The two chains below, target and starting antibody, are numbered sequentially from their first residues.

Target, a helix-turn-helix protein from Amycolatopsis thermoflava: MTESRRSASPATCAELARRIRNGRKDLGLTAEQLAHRADVTVRYVQAMEAQDIKNPGLQNLLQLAAALQLNSGDFLRDLPPAELG

Starting antibody, heavy and light variable domains: VH: QVHLVQSGSELKKPGASVKVSCKASGYTLSIYVYKWVRQAPGQGLEWMGWILKDSGETAYAQGFTGRFVFSLDTSVDTAFLEISSLKTEDTGIYYCATKVDDDSPDPRLDGLRKIVWGRGTLVTVSS VL: QSVLTQPPSASGTPGQSVNISCSGSSSSFGRRFIYWYQQLPGTAPKLLIYRNNNRASGVPDRFSGSKSDTSASLAISGLRSEDEADYYCATRDKRLLIYLFGGGTKLTVL

Predicted complex (target, then binder):
């Protein structure tokens, strides 16, 4: 029996990855520079952009938004909702 | 599973220069920043600044913007601190440090934080 | 010259609890993350607490952090002789992305 784990939908992971990558490139930052500014690891930024973080933590998302110089509400607005069922 | 090995103690006269090395070993692909910290004898810790591994971007704290230079040789995974025009007040232990992921396999953990420190390099400046 | 203020010393007896305080400017302190480092005699510092109250990897649960708008506290319960060390709070400078240490607190276990 495979044990299920909570995950954001693939569409949500893809949209977060897009926002992080586009925001980073708009600022002219490498993944290294974004990670340092957001006080996360380069592995975490790379994993977010590769859609490998299935359930990202709220605090890390807020730190990424701040490092991207984005309002946190705008960063999260209209993310695809989780599928219920 | 990252280790930082610093060069040995230095005894210098005022006006000389010193170059402290900080060689990384282990899973060095996880390293993206080298940070430098000074501790004068019997005193607290002072963050001096940092250098990013891939871009080479640096920042220096107030008081460290002149005679202190961070550099890298990424071909041998080594960061350097060079102090020129040494003064007696430069005497202290100089630590390098890096921020790495810990070994936790759980991708849900926010803010996994492990800081790996070198053992420190004693620089003594006396006439 | 530190933007974070710590008492220069603290003491306790084995088995008891001790708190080490850290305070800063009230206008911005509430929004800042506080980190705690331990420095055992003759060794490099070690991260204990990050983001106010999260234990770093391998840190026993008898170490805990707390934070208010005007102060932060490191609590050590079940005090042991090996806890005798210098303890530093730190925060991150938002402009230079450099950590700033408090002046340190020397903990003596009597």
């Amino acid at each position: 029996m495979t044990e299920s784990r909570r995950s954001a939908s693939p569409a949500t992971c893809a949209e977060l990855a897009r926002r992080i990558r586009n925001g980073r490139k708009d600022l002219g930052l490498t993944a290294e520079q974004l990670a340092h500014r957001a006080d996360v690891t380069v592995r975490y930024v790379q994993a977010m952009e590769a859609q490998d973080i299935k359930n990202p933590g709220l605090q890390n998302l807020l730190q990424l938004a701040a490092a991207l110089q984005l309002n946190s509400g705008d960063f999260l607005r209209d993310l695809p909702p989780a599928e219920l069922g | 599973q990252v280790h930082l090995v610093q060069s040995g103690s230095e005894l210098k006269k005022p006006g000389a220069s010193v170059k402290v090395s900080c060689k990384a070993s282990g899973y060095t692909l996880s390293i993206y920043v080298y940070k430098w910290v000074r501790q004068a004898p019997g005193q607290g810790l002072e963050w001096m600044g940092w250098i990013l591994k891939d871009s080479g971007e640096t920042a220096y704290a107030q008081g460290f913007t002149g005679r202190f230079v961070f550099s890298l040789d990424t071909s041998v995974d080594t960061a350097f601190l060079e102090i020129s025009s040494l003064k007696t007040e430069d005497t202290g232990i100089y630590y390098c440090a890096t921020k790495v992921d810990d070994d936790s396999p759980d991708p849900r953990l926010d803010g996994l934080r492990k800081i790996v420190w070198g053992r420190g390099t004693l620089v003594t400046v006396s006439s | 010259q530190s933007v974070l203020t710590q008492p220069p010393s603290a003491s306790g007896t084995p088995g008891q609890s001790v708190n080490i305080s850290c305070s800063g400017s009230s206008s911005s302190f509430g929004r800042r993350f506080i980190y705690w480092y331990q420095q055992l005699p003759g060794t490099a510092p070690k991260l204990l607490i990050y983001r106010n109250n999260n234990r770093a990897s391998g840190v026993p649960d008898r170490f805990s952090g707390s934070k208010s708008d005007t102060s932060a506290s490191l609590a050590i319960s079940g005090l042991r002789s090996e806890d005798e060390a210098d303890y530093y709070c730190a925060t991150r400078d938002k402009r230079l992305l450099i950590y700033l240490f408090g002046g340190g607190t020397k903990l003596t276990v009597l």

The binding site combines helical residues, chiefly Glu32 to Arg37, Val42 to Ala47 and Gln59 to Gln63, with loops around Asp39 to Thr41 and Asp52 to Asn55. It mixes acidic residues (Glu32, Asp39), basic ones (Arg37, Arg43) and less polar surface (Val40, Val42, Tyr44, Ala47). In the starting model, heavy-chain CDR-H1 and CDR-H2 cover the target's Glu32 and His36, CDR-H3 reaches Asp39, Thr41 and Arg43, and the light chain meets Arg37, Asp39 and the Gln59 to Gln63 helix.

Structures and binding outcomes alike are computed, not measured. Each design is compared with the template, the best design so far.

**Trial 1: heavy-chain R108E**

R108E, in CDR-H3, is predicted to make the antibody bind the target much better, and it becomes the template. Arg108 has no lasting contact with the target. Glu108 hydrogen-bonds to the target's Tyr44 and Asn60 and to the backbone of Gly57, and also lies against Pro56. An acidic side chain probably suits this polar patch better than a basic one.

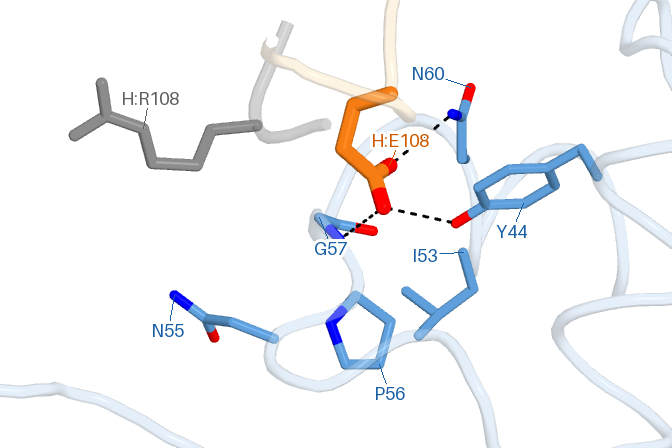
Heavy-chain R108E, old side chain gray and new one orange, with the old binder laid onto the new pose and target residues Tyr44, Ile53, Asn55, Pro56, Gly57 and Asn60 in blue. Here and below, any dashes link polar atoms that lie close in one sampled model; some don't hold up in repeat predictions, and the text doesn't count them.

**Trial 2: heavy-chain K53R + D101N + G111D, light-chain F33H**

Predicted binding strength for this design seems lower than for the template, which stays. Arg53 keeps the backbone hydrogen bond to the target's Glu32. Asn101 touches Thr41 but loses the salt bridge with Arg43, Asp111 finds no stable partner, and light-chain His33 largely loses Gln59. The uncharged Asn101 may contribute to the drop, but the four substitutions cannot be separated.

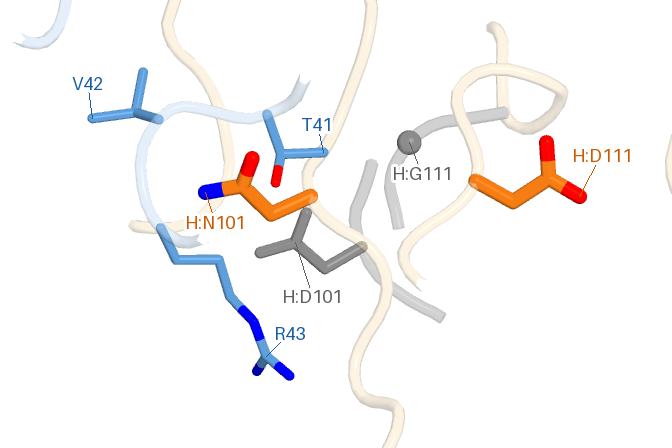
Heavy-chain D101N and G111D, with target residues Thr41, Val42 and Arg43.

**Trial 3: heavy-chain L52S**

Binding to the target after L52S, in CDR-H2, is tentatively predicted to be strongly reduced, so the template stays. Leu52 rests against the target's Glu32, Gln33 and His36. Ser52 is not placed reliably in the model, and those contacts go. The likely reason is size: serine is too small and polar to replace leucine's nonpolar contact.

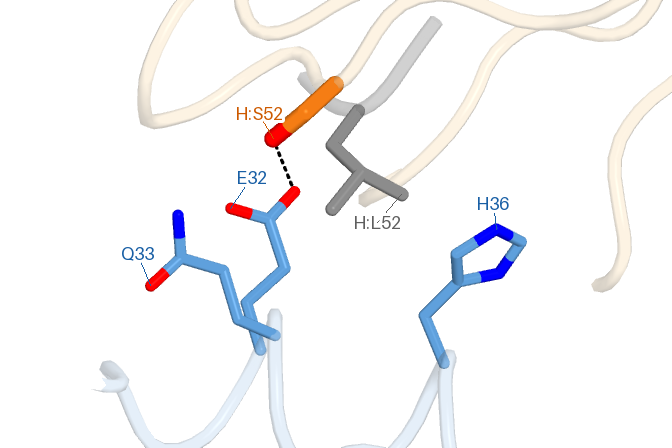
Heavy-chain L52S, with target residues Glu32, Gln33 and His36.

**Trial 4: heavy-chain E108S + D110W, light-chain F33L + R92K**

Introducing these four substitutions is expected to keep the antibody's affinity for the target about level, and the template is unchanged. Ser108 gives up nearly all of Glu108's contacts. Trp110 replaces Asp110's salt bridge with Arg43 by broad contact with the target's Arg43, Tyr44 and Ala47. Light-chain Leu33 hardly reaches Gln59, while Lys92 forms a salt bridge with Asp39 but loses the hydrogen bonds to the backbone of His36 and Arg37. Gains and losses may offset each other; the contacts do not show which dominate.

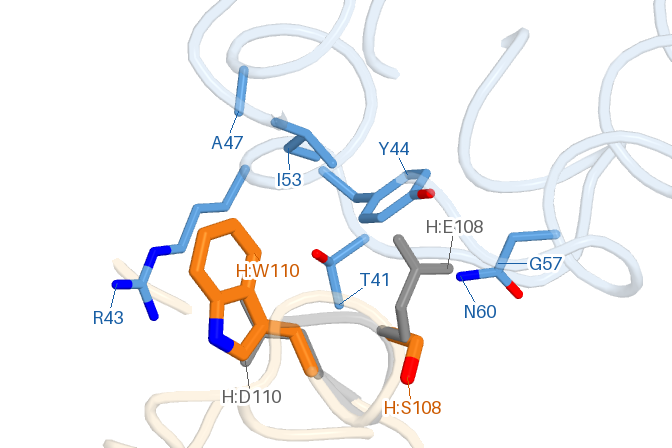
Heavy-chain E108S and D110W, with target residues Thr41, Arg43, Tyr44, Ala47, Ile53, Gly57 and Asn60.

**Trial 5: heavy-chain K99D + E108R + D110W + G111D**

This CDR-H3 combination is predicted to make the antibody bind the target much worse, and it is set aside. Lys99's salt bridge with the target's Asp39 disappears, and Arg108 has none of Glu108's contacts. Trp110 reaches Arg43, Ala47 and Ile53, and Asp111 hydrogen-bonds to Asn60. A plausible factor is charge, since Asp99 cannot pair with an acidic Asp39, but no single substitution can be blamed.

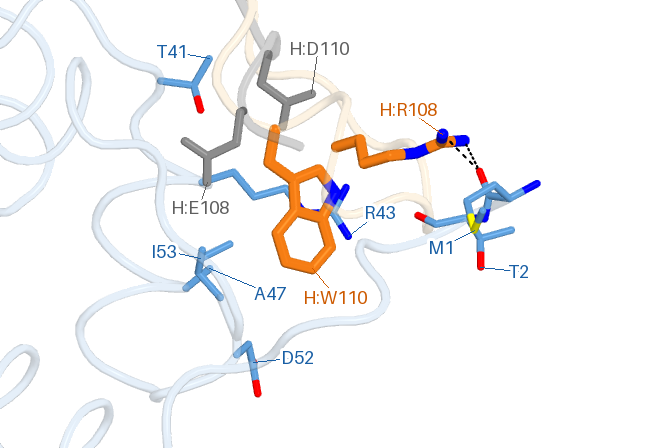
Heavy-chain E108R and D110W, with the old binder laid onto the new pose and target residues Met1, Thr2, Thr41, Arg43, Ala47, Asp52 and Ile53.

**Trial 6: heavy-chain D110W**

Predicted binding strength for the D110W design seems higher than for the template, and the substitution is carried forward. Asp110 touches the target's Thr41 and pairs with Arg43. Trp110 instead covers Arg43, Tyr44, Ala47 and Ile53. Asp101 also loses its salt bridge with Arg43, so the gain probably comes from the large aromatic surface rather than from charge pairing.

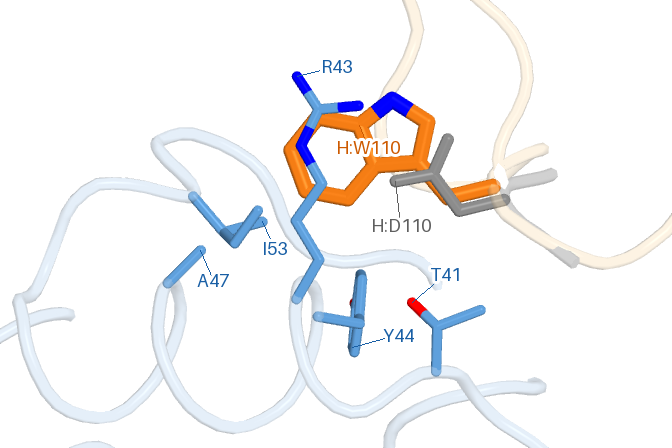
Heavy-chain D110W, with target residues Thr41, Arg43, Tyr44, Ala47 and Ile53.

**Trial 7: heavy-chain Y32H + W50Y + K99Y + D101L**

Binding to the target after these substitutions is tentatively predicted to be reduced, and the template stays. His32 keeps Glu32 and Val42 but loses His36, Thr41 and the hydrogen bond to the Val40 backbone. Tyr50 still touches His36 without Trp50's hydrogen bond, Tyr99 loses Asp39, and Leu101 keeps only Arg43. Replacing Lys99 removes a positive charge opposite Asp39, a likely but unisolated cost.

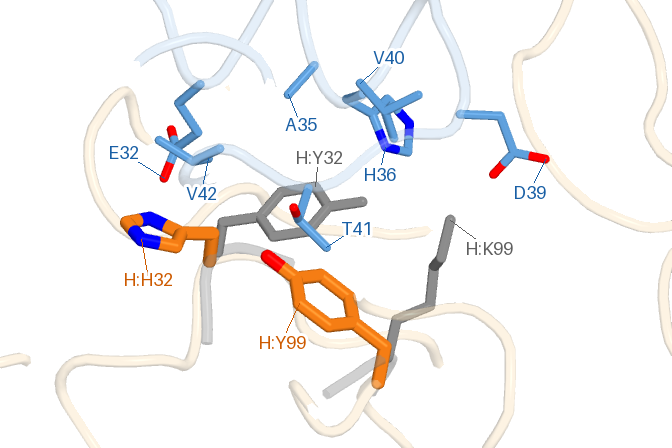
Heavy-chain Y32H and K99Y, with target residues Glu32, Ala35, His36, Asp39, Val40, Thr41 and Val42.

**Trial 8: heavy-chain R113Y**

Introducing R113Y, near the end of CDR-H3, is expected to lower the antibody's affinity for the target, and the template keeps Arg113. Neither Arg113 nor Tyr113 has a stable contact here. The one recorded loss is nearby, where heavy-chain Pro107 no longer touches the target's Tyr44. The contacts do not otherwise explain the result.

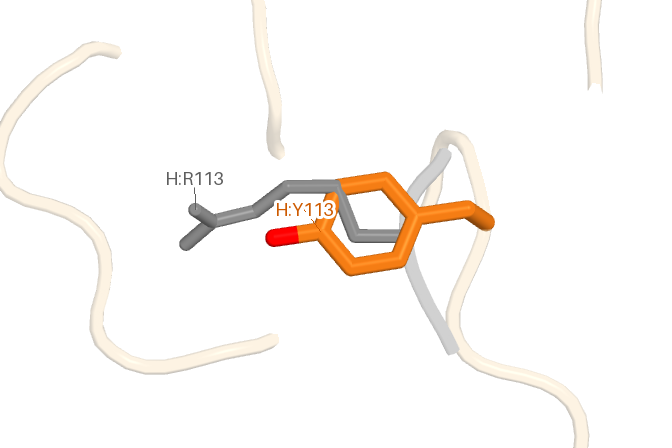
Heavy-chain R113Y, with no target residue close enough to be drawn.

**Trial 9: heavy-chain G111D + R113Y, light-chain F33D + L97W**

This combination is predicted to make the antibody bind the target better, and all four substitutions are carried forward. Tyr113 now hydrogen-bonds to the target's Gln63, and light-chain Trp97 lies against Arg37, though Leu97's contact with His36 is lost. Asp111 and light-chain Asp33 have no lasting contact. Elsewhere, Leu112 gains Val40, and Glu108 now meets Asn55. Tyr113's new hydrogen bond may help, but the gain belongs to the set.

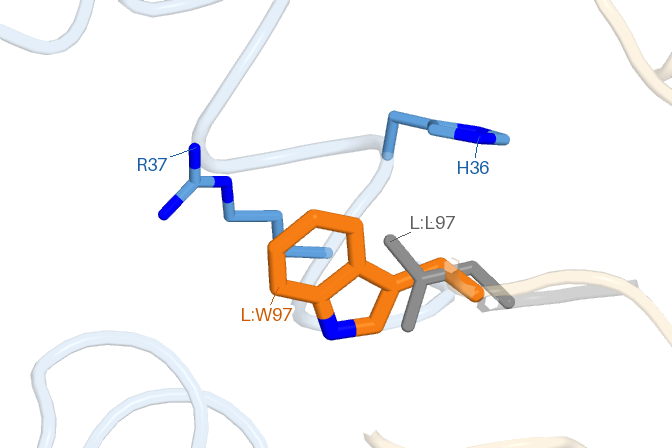
Light-chain L97W, with target residues His36 and Arg37.

**Trial 10: heavy-chain L112Q**

Predicted binding strength for the L112Q design seems lower than for the template, which stays. Leu112 sits against the target's Val40 and Tyr44; Gln112 has no stable contact. Lys99 also loses its salt bridge with Asp39, and Tyr113 its hydrogen bond to Gln63. A polar side chain is probably a poor replacement for leucine beside this less polar surface.

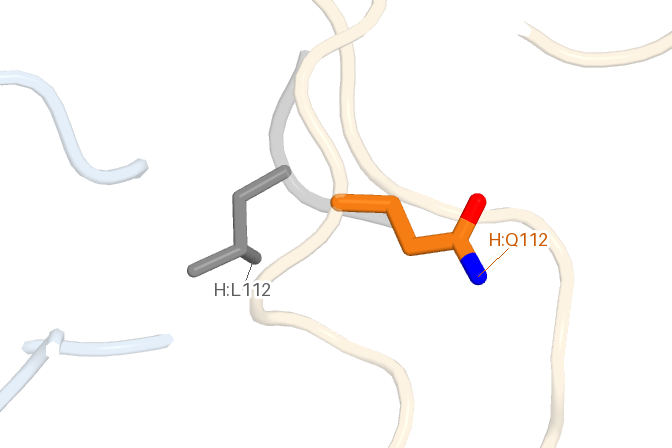
Heavy-chain L112Q, with the old binder laid onto the new pose and no target residue close enough to be drawn.

**Trial 11: heavy-chain E108S + L112K + Y113M, light-chain W97G**

Binding to the target after these substitutions is tentatively predicted to be strongly reduced, and the template stays. Ser108 loses Asn55, Lys112 loses Val40 and Tyr44, Met113 loses the hydrogen bond to Gln63, and light-chain Gly97 loses Arg37. The shared loss of contact likely matters, but its parts cannot be ranked.

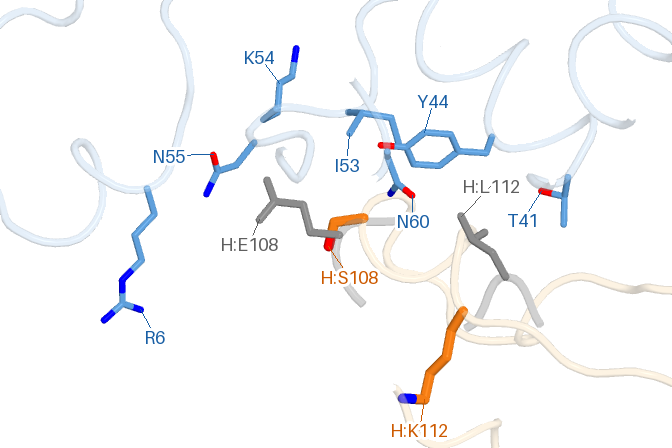
Heavy-chain E108S and L112K, with target residues Arg6, Thr41, Tyr44, Ile53, Lys54, Asn55 and Asn60.

**Trial 12: heavy-chain Y32H + D54N + Y113F, light-chain R92G**

Introducing these four substitutions is expected to lower the antibody's affinity for the target sharply, so they are dropped. His32 keeps only Glu32 and Val42. Asn54 retains its contacts with Glu32 and removes a nearby like charge. Phe113 cannot make Tyr113's hydrogen bond to Gln63, and light-chain Gly92 loses the salt bridge with Asp39 and the hydrogen bonds to the His36 and Arg37 backbone. Losing Arg92's charge and reach is a plausible contributor.

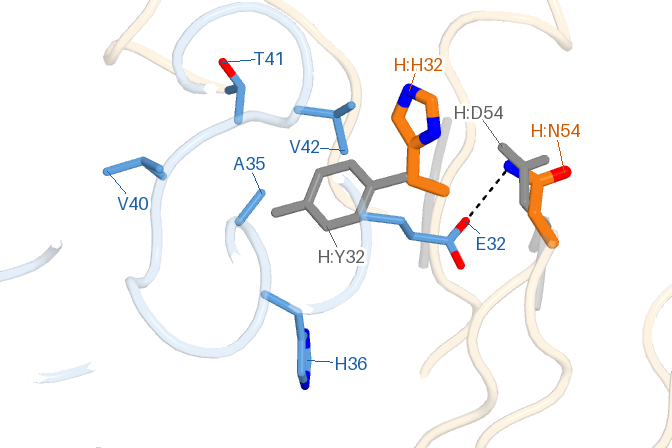
Heavy-chain Y32H and D54N, with target residues Glu32, Ala35, His36, Val40, Thr41 and Val42.

**Trial 13: heavy-chain Y32E + D54G, light-chain Y35W + Y99E**

This combination is predicted to make the antibody bind the target worse, and the template stays. Heavy-chain Glu32 still meets the target's Thr41 and Val42 but loses its Glu32 and His36. Gly54 keeps only its backbone hydrogen bond to Glu32. On the light chain, Trp35 and Glu99 both lose hydrogen bonds to Asp39. Adding acidic side chains near acidic target residues may be unfavorable, though the effects are not isolated.

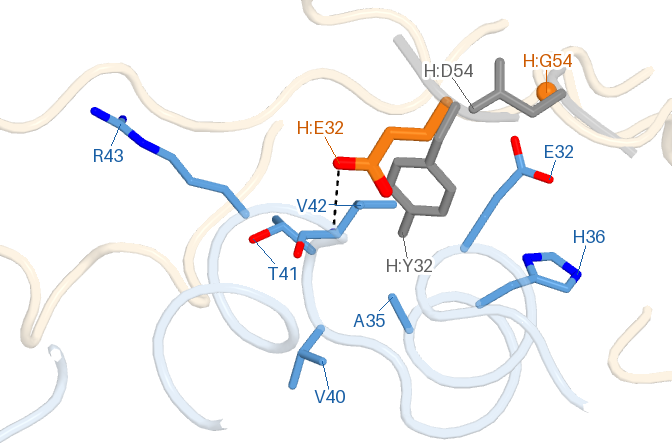
Heavy-chain Y32E and D54G, with target residues Glu32, Ala35, His36, Val40, Thr41, Val42 and Arg43.

**Trial 14: heavy-chain Y32I**

Predicted binding strength for the Y32I design seems far lower than for the template, which stays. Tyr32, in CDR-H1, touches the target's Glu32, His36, Thr41 and Val42 and hydrogen-bonds to the Val40 backbone. Ile32 keeps only Val42. Isoleucine is smaller and cannot hydrogen-bond through its side chain, which probably explains the loss.

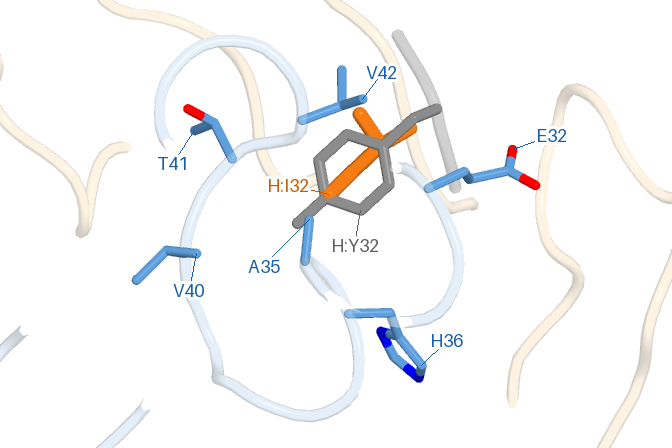
Heavy-chain Y32I, with target residues Glu32, Ala35, His36, Val40, Thr41 and Val42.

**Trial 15: heavy-chain Y113L**

Binding to the target after Y113L is tentatively predicted to be strongly reduced, and the template stays. Leu113 loses Tyr113's hydrogen bond to the target's Gln63 and only grazes Asp39. Heavy-chain Glu57 regains a salt bridge with Arg37, evidently without compensating. Leucine's lack of a polar group is the likely problem.

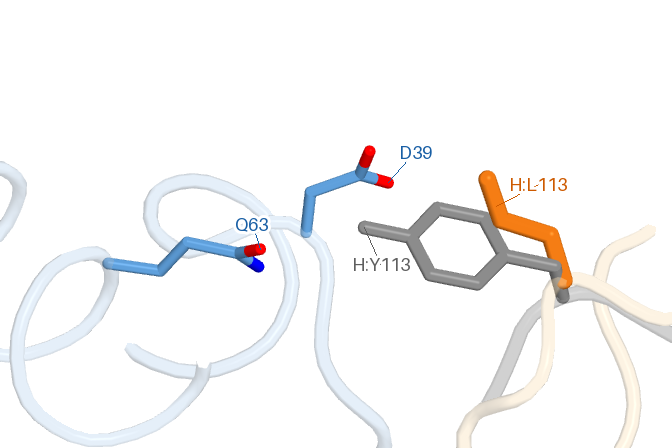
Heavy-chain Y113L, with target residues Asp39 and Gln63.

**The best design and what the site wants**

The best design overall is the one from trial 9, carrying heavy-chain R108E + D110W + G111D + R113Y and light-chain F33D + L97W. Its predicted affinity is far above that of the starting antibody.

Best design, heavy and light variable domains: VH: QVHLVQSGSELKKPGASVKVSCKASGYTLSIYVYKWVRQAPGQGLEWMGWILKDSGETAYAQGFTGRFVFSLDTSVDTAFLEISSLKTEDTGIYYCATKVDDDSPDPELWDLYKIVWGRGTLVTVSS VL: QSVLTQPPSASGTPGQSVNISCSGSSSSFGRRDIYWYQQLPGTAPKLLIYRNNNRASGVPDRFSGSKSDTSASLAISGLRSEDEADYYCATRDKRLWIYLFGGGTKLTVL

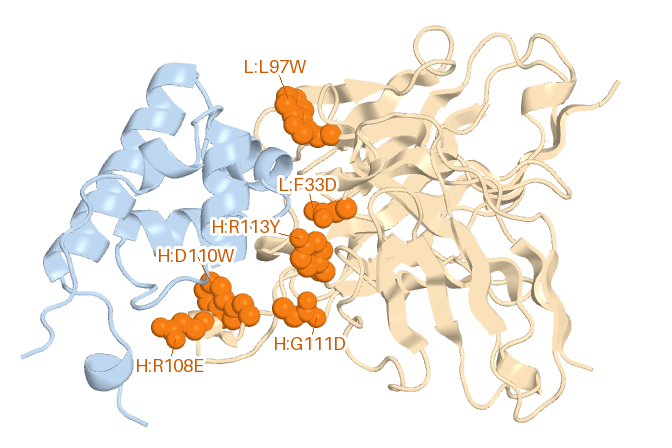
The whole final complex, target pale blue and binder pale orange, with side chains that differ from the starting design as orange spheres.

The predictions favor a heavy-chain core with a distinct side chain at each position. Position 32 wants tyrosine, for both its surface and its hydrogen bond: isoleucine alone costs a great deal, and histidine and glutamate appear only in weaker combinations. Position 52 wants leucine against the target's Glu32, Gln33 and His36, not serine. In CDR-H3, tryptophan at 110 suits the surface around Arg43, Tyr44 and Ala47, and leucine at 112 suits Val40 and Tyr44 better than glutamine does.

Position 108 favors glutamate over arginine; serine there is tested only in combinations, one level and one much weaker. Position 113 depends on context: tyrosine alone lowers predicted binding in the earlier template, yet replacing it with leucine in the best design is strongly unfavorable.

The target's Asp39 appears to want positive partners, heavy-chain Lys99 and light-chain Arg92, with light-chain Tyr35 and Tyr99 adding hydrogen bonds. Those four positions are changed only within combinations, so this advice is less certain. So is the value of light-chain Trp97. Light-chain Phe33 seems dispensable, since the best design has Asp33 without any lasting contact.

What to avoid, then, is trimming or adding polarity at heavy-chain Leu52 and Leu112, removing the hydrogen-bonding group from Tyr32 or Tyr113, and, more tentatively, placing acidic side chains opposite Glu32 or Asp39.